The target was an HD domain-containing protein from an unclassified Algoriphagus.

Target sequence: MKGYRTLRKLVLSELEENLPKSLTYHGIDHTLDVMQVCNQYIRREKISEKDRYLLRVGAIVHDMGFLKGPVNHEEVGAGMAESILQKLGVDQEDIDQIKGLVMATKIPQTPRNYLQRILCDADLDYLGREDYPEISEKLYAELKYMKVISNARQWKEVQIDFLKAHHYHTPFAKKNREPQKQIWLEKLLKS

Starting minibinder sequence: MSPAEAQLMREAREMADKIREAMAKYEKSKKSKGNSKETRRLVFEIMRLMKSLFWLRLRFLRRSQ

Predicted complex (target, then binder):
């Protein structure tokens, strides 16, 4: 356990040093949200020092593939993380677990262990939060601007179908996020 | 416009095309097959592509400041 604390500090310092400045200030707003949610799980559930390290690194790097482009960003991001972590001397077993965390966020989510369930739920935490309508409106405006969604009915139908298809994986999110998600779904169905 | 900005704009247009194609398939699948496995797969694909477009827009906006 003590070795993991030292390694965690080294890895996080190296990742922050090697990430583009624009990513660390502006391009990680979603990543910061995901990290904050992961920290809430860590605090509530007394997650071990090793697992905290794996989860936090996973959260930092899970969307890194978007820096290279939109296609297969989880696979690209896992490879980028592996390259950085290998250069830092991180054990390959830990690297493989971090790659597994990144790959688990690929929709549709099929997490295989509890850390993967936490990261998957953190990635989509907003679906069951009070700020979902604000985030949804920003997405709609962007999609209209790019002319990929034609009208509000079309966007409503996509939201309904995604909310129906999505399921939270952790006991916390099932108890504390799923009910609010269902409220948003019911409002969309009545609108 | 710099070469990096031109590349981001090209990637954003390509992504928008992919989303339009997925949306068209989704609309057709929903009309003919309802809430089938294929319709569900397409909604997941659309949501993945939309996340990618959002990230591309963030990168462009930050560079244009």
């Amino acid at each position: 356990m003590k070795g993991y604390r030292t390694l965690r500090k080294l890895v996080l310092s190296e990742l922050e040093e090697n990430l583009p400045k624009s990513l660390t200030y502006h391009g990680i707003d979603h990543t910061l949200d995901v990290m904050q949610v992961c920290n809430q799980y860590i605090r509530r559930e007394k997650i071990s020092e090793k697992d905290r390290y794996l989860l936090r690194v996973g959260a930092i790097v899970h969307d890194m593939g978007f820096l290279k482009g939109p296609v297969n960003h989880e696979e690209v991001g896992a490879g980028m993380a592996e390259s950085i972590l290998q250069k830092l001397g991180v054990d390959q077993e830990d690297i493989d677990q971090i790659k597994g965390l990144v790959m688990a966020t690929k929709i549709p989510q099929t997490p295989r262990n509890y850390l993967q369930r936490i990261l998957c739920d953190a990635d989509l935490d907003y679906l069951g939060r009070e700020d979902y309508p604000e985030i949804s409106e920003k997405l709609y405006a962007e999609l209209k601007y790019m002319k990929v969604i034609s009208n509000a009915r079309q966007w409503k139908e996509v939201q309904i179908d995604f909310l129906k298809a999505h399921h939270y994986h952790t006991p916390f999110a099932k108890k504390n996020r799923e009910p609010q998600k269902q409220i948003w779904l019911e409002k969309l169905l009545k609108s | 416009m710099s070469p990096a900005e031109a590349q981001l704009m090209r990637e954003a247009r390509e992504m928008a095309d992919k989303i339009r194609e997925a949306m068209a398939k989704y609309e057709k699948s929903k009309k003919s097959k309802g809430n089938s496995k294929e319709t569900r797969r397409l909604v997941f694909e659309i949501m993945r592509l939309m996340k990618s477009l959002f990230w591309l827009r963030l990168r462009f906006l930050r560079r244009s400041q």

All structures and outcomes below came from computation and remain predictions, untested by experiment.

## Trial 1: K51R/R57K

With K51R/R57K in place, predicted binding was weaker than for the running best, the starting design. In the binder's second helix, K51 had formed salt bridges with target D63 and D123 and rested against F66; arginine kept only the D123 bridge. K57 still paired with target E142. Preserving charge thus did not preserve every contact, although neither replacement was isolated.

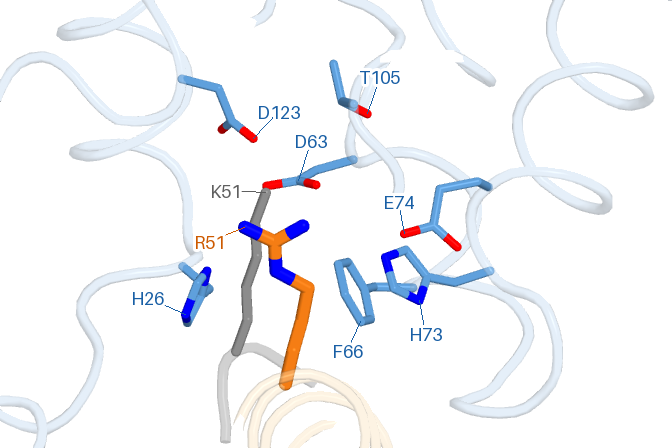
K51R near target D63, F66 and D123, with the old side chain gray, the new one orange and target residues blue. These views use one predicted model apiece and draw its polar contacts as dashes; the description keeps to bonds found in a majority of the models.

## Trial 2: V43E

The V43E variant's modelled binding fell far short of the running best. V43, in the second helix, had lain against target D161 and F162. Glutamate made no lasting contact, and the binder adopted a different pose. A negative charge was probably unsuited to a site between an aspartate and an aromatic ring.

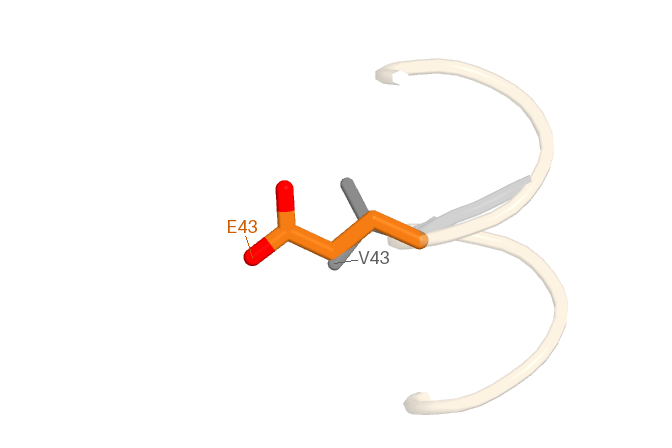
V43E, with the old binder laid onto the new pose and no target residue close enough to draw.

## Trial 3: R48Y

After R48Y, computed binding improved. R48, in the second helix, had formed a salt bridge with target E74 but also lay near the positive K106. Tyrosine hydrogen-bonded to E74 and leaned against target H73, plausibly keeping a polar partner while relieving repulsion. This variant became the running best.

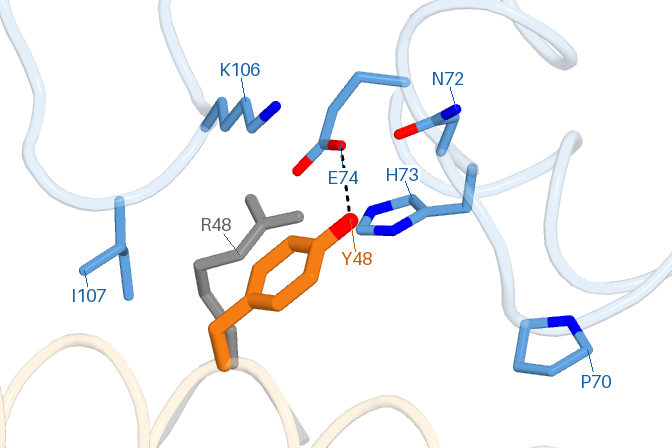
R48Y among target H73, E74, K106 and I107.

## Trial 4: W55M

With W55M, the modelled association deteriorated. The tryptophan, in the second helix, had spanned target L15, H26, G27, D63 and F66. Methionine held no consistent contact, though binder S52 now met F66. A slender, flexible chain apparently could not cover the surface occupied by the broad indole ring.

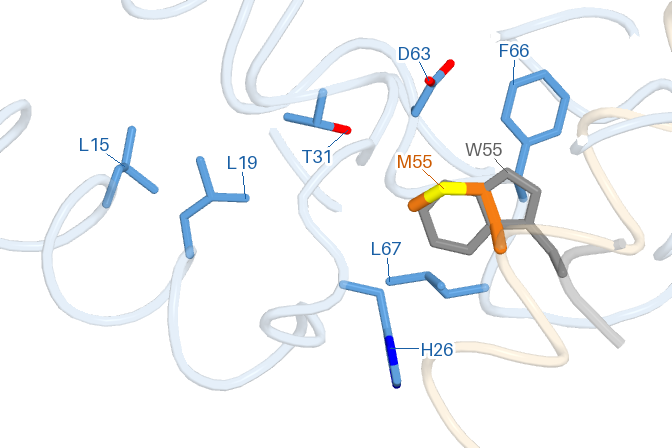
W55M near target L15, H26, D63 and F66.

## Trial 5: S52L/R59M

When S52L/R59M was made, expected binding was poorer. Both second-helix positions had only grazed the target. L52 now sat against target F66 and P70, and M59 against L67. These firmer nonpolar contacts did not explain the decline, which could not be assigned to either replacement.

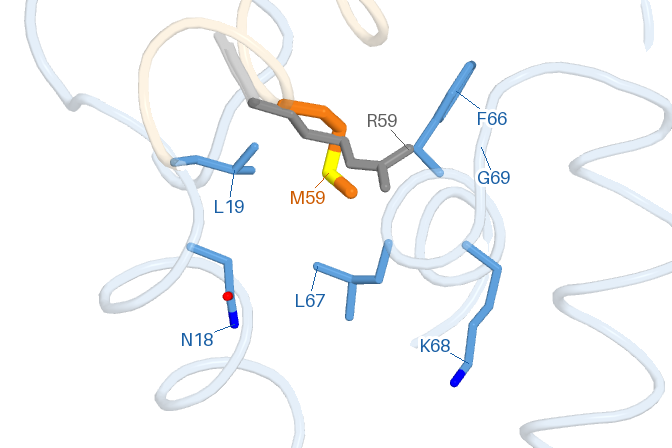
R59M beside target F66, L67, K68 and G69.

## Trial 6: N35K/W55H

With N35K/W55H in place, predicted binding was weaker than for the running best. In the binder's loop, N35 had brushed target D161 and K164, while lysine found no stable partner. H55 retained only target F66. New polar contacts from binder K30 and R40 did not compensate. The smaller ring was a plausible cause, given trial 4, but was not tested alone.

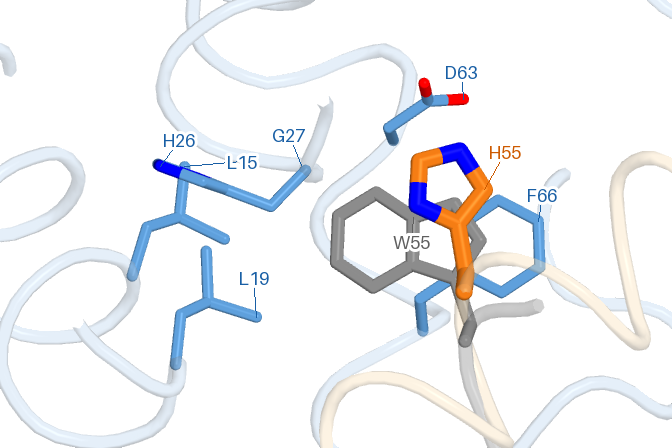
W55H near target L15, H26, G27, D63 and F66.

## Trial 7: R62K

The R62K variant's modelled binding paralleled the running best. Near the end of the second helix, arginine had touched target N18, whereas lysine lay along E17, N18, L19 and P20. The wider contact brought no evident benefit, and the replacement was not kept.

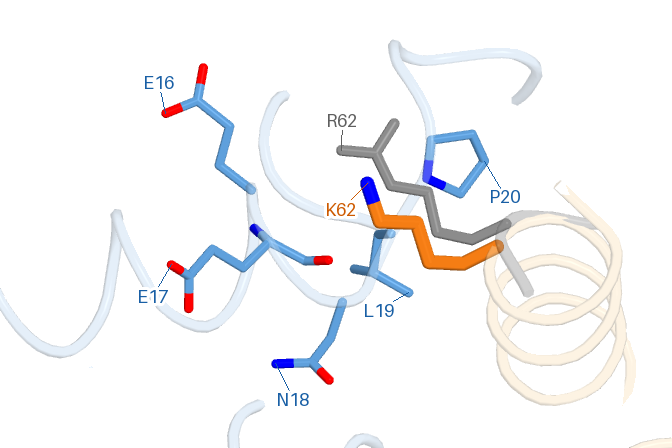
R62K alongside target E17, N18, L19 and P20.

## Trial 8: M50L

After M50L, computed binding dropped sharply. M50, in the second helix, had nestled against target L143 and I149. Leucine kept L143 but exchanged I149 for W155, while binder F54 lost target L139 and binder W55 lost D63. The branched side chain may have fitted this hydrophobic patch less well than pliable methionine, disturbing its neighbors.

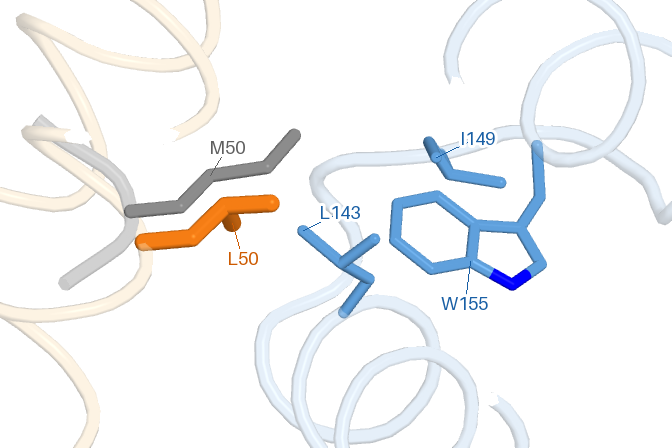
M50L among target L143, I149 and W155.

## Trial 9: Y26A

With Y26A, the predicted association deteriorated greatly. Y26, in the first helix, had rested on target D161 and hydrogen-bonded to it and to the backbone of E157. With alanine, which offers neither ring nor hydroxyl, the binder could not be placed reliably. This suggested that the tyrosine served as an anchor.

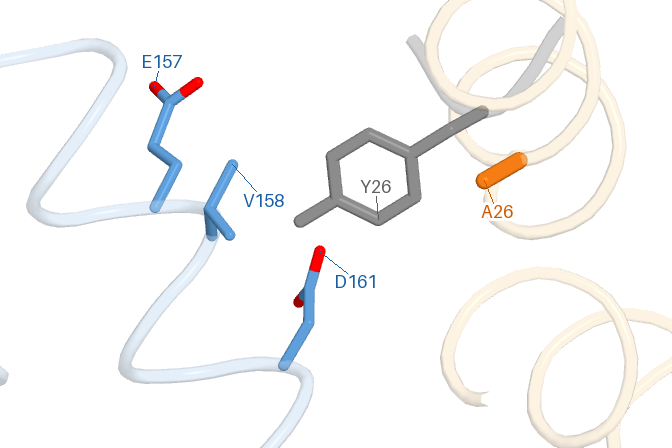
Y26A near target E157, V158 and D161.

## Trial 10: L56M

When L56M was made, expected binding was poorer. Leucine and methionine both touched target P70 from the second helix, so the contacts left the difference unexplained. Methionine's greater flexibility may have carried a cost.

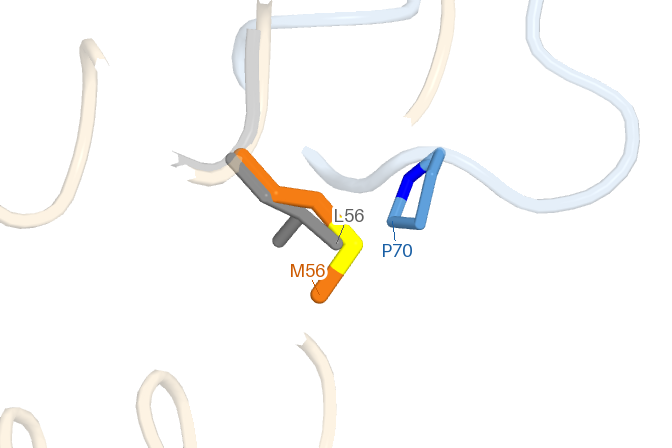
L56M beside target P70.

## Trial 11: F44N/L58A

With F44N/L58A in place, predicted binding was stronger than for the running best. Both replacements shortened second-helix side chains. N44 kept target I107 and P108 but gave up F162 and A165, and A58 met P20 instead of L19 and T24. Binder R40 left target A165, while R59 gained a hydrogen bond to the backbone of target L67 and R62 reached L19.

Less bulk may have let the helix settle closer at its far end, though neither replacement could be credited alone. Both were carried forward.

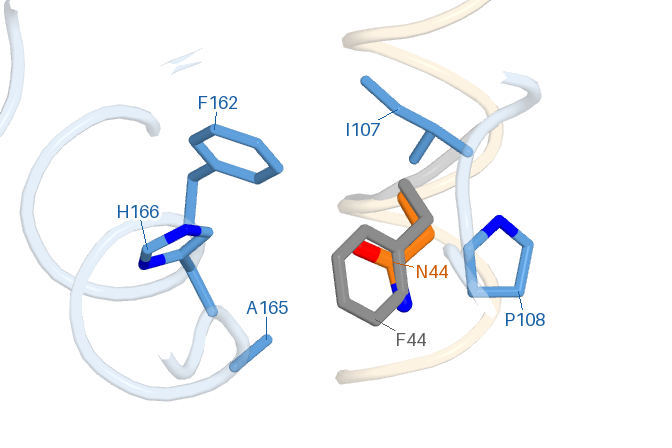
F44N near target I107, P108, F162 and A165.

## Trial 12: R62K

This R62K variant's modelled binding outperformed the running best. Arginine by now lay along target E17 through P20 and hydrogen-bonded to the backbone of E17. Lysine covered the same stretch but bonded to the backbone of E16. Binder S52 lost target P70, and W55 lost target L15.

The replacement had been neutral in trial 7, so its value apparently depended on F44N/L58A, perhaps because lysine's reach suited the altered surroundings. It joined the running best.

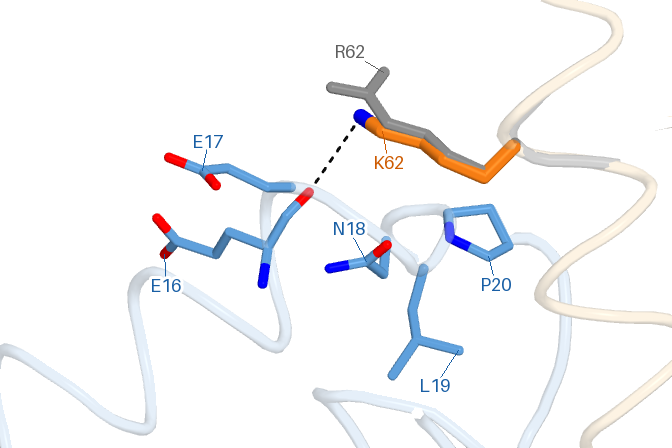
R62K alongside target E16, E17, N18, L19 and P20.

## Trial 13: L56I

After L56I, computed binding was essentially unchanged. Isoleucine met target P70 as leucine had. Taken with trial 10, this suggested that the site accepted either branched side chain more readily than methionine. Leucine was retained.

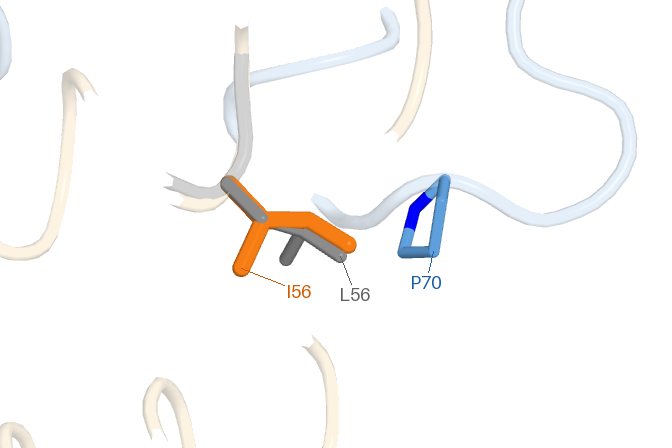
L56I beside target P70.

## Trial 14: S52I

With S52I, the modelled association held about level. Isoleucine pressed against target F66, P70 and H73, which serine had only skimmed. Binder E11 and Y48 gained contacts, but M15 lost target P70 and K51 lost H26. Gains and losses may have cancelled, and serine stayed.

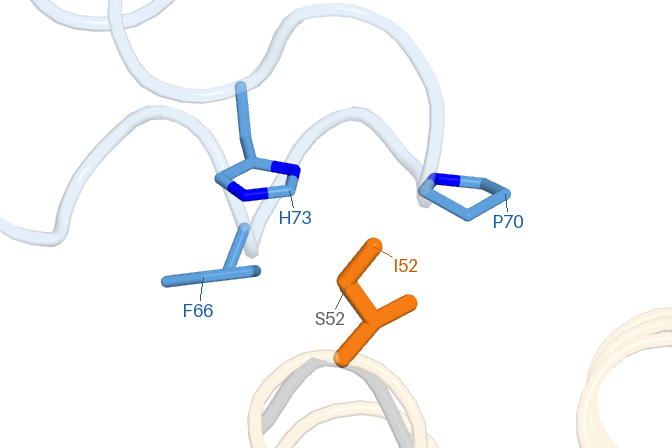
S52I among target F66, P70 and H73.

## Trial 15: A16G/A58V

When A16G/A58V was made, expected binding was much poorer. In the first helix, A16 had lightly touched target M146 and V148; glycine grazed only V148. V58 contacted target L19 instead of P20. Despite new hydrogen bonds to target H73, binder R20 lost its bond to the M146 backbone, M23 left I149 and W55 left L19. Glycine may have loosened its helix, or valine crowded the interface; the pairing could not distinguish these causes.

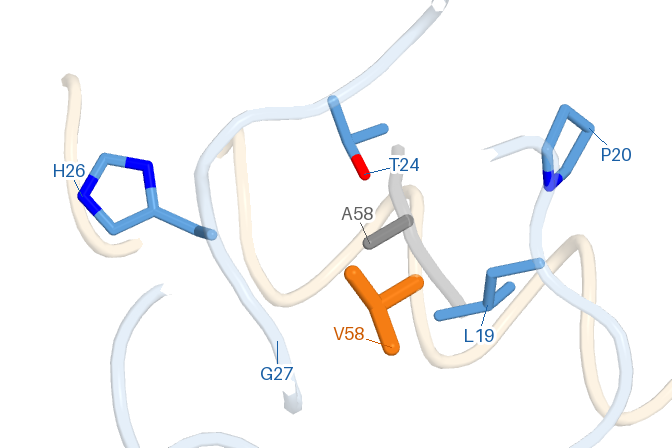
A58V near target L19, P20 and T24.

## Trial 16: M15L

With M15L in place, predicted binding was weaker than for the running best. Methionine had extended from the first helix to target P70, which leucine scarcely reached. Binder Y48 also lost target H73. The longer side chain seemed better able to span this gap.

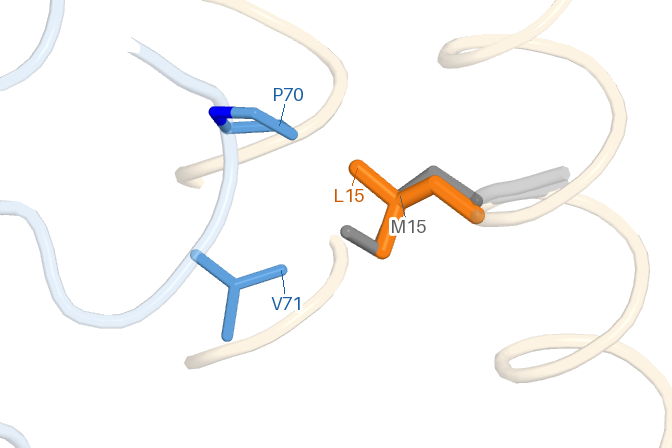
M15L near target P70 and V71.

## Trial 17: M23I/W55M

The M23I/W55M variant's modelled binding underperformed the running best. In the first helix, I23 kept target I149 and Q154 but traded V158 for V148. M55 retained target L19, H26 and F66 while losing G27 and D63, and binder K62 lost its hydrogen bond to E16. W55M had been unfavorable alone in trial 4 and could have accounted for the decline, leaving the effect of M23I uncertain.

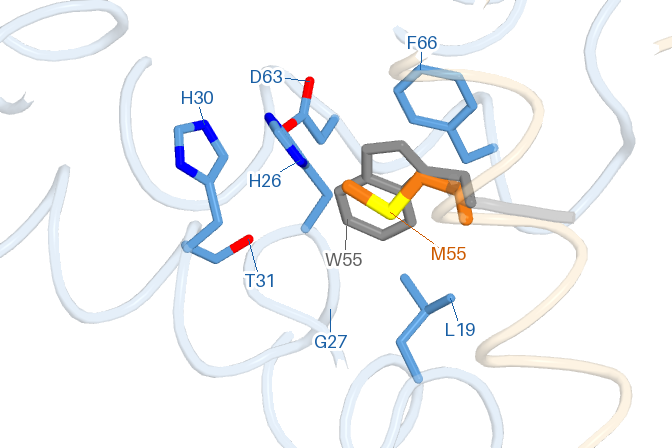
W55M near target L19, H26, G27, D63 and F66.

## The final design

The best design came from trial 12 and carried F44N/R48Y/L58A/R62K. Its predicted binding was far stronger than that of the starting design, and its interface was modelled with confidence.

Final sequence: MSPAEAQLMREAREMADKIREAMAKYEKSKKSKGNSKETRRLVNEIMYLMKSLFWLRARFLKRSQ

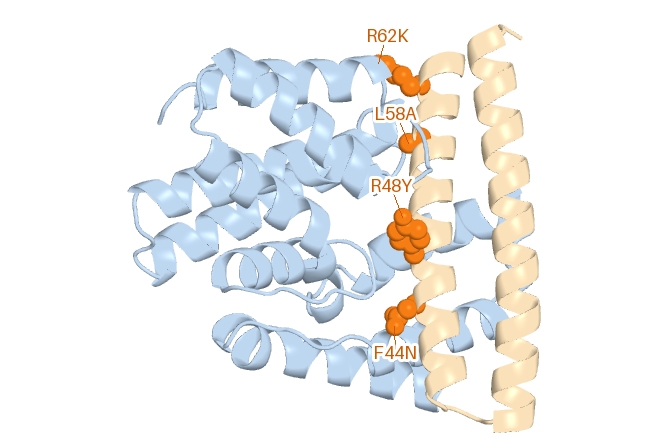
The final complex, with the target pale blue, the binder pale orange and side chains that differ from the start as orange spheres.

## What the target wanted from a binder

The predictions most clearly favored a hydrogen-bonding aromatic at binder position 26 against target E157 and D161, a small nonpolar residue at 43 beside D161 and F162, and methionine at 50 against L143 and I149. They also favored tryptophan at 55 across target H26, G27, D63 and F66, and tyrosine at 48, which engaged E74 without placing a positive charge near K106.

Target P70 was best served by methionine at binder position 15 and leucine or isoleucine at 56. Asparagine at 44 and alanine at 58 were favored as a pair, and in their presence so was lysine at 62. Binder K51 and R57 supplied salt bridges to the target's acidic residues and fared better than the exchanged pair.

The predictions argued against a negative charge at 43, smaller side chains at 26 or 55, leucine at 15 or 50, methionine at 56, and A16G combined with A58V. Extra hydrophobic contact at 52 brought no evident gain. Overall, they favored side chains whose shape and charge matched each site over those that merely touched more of the target.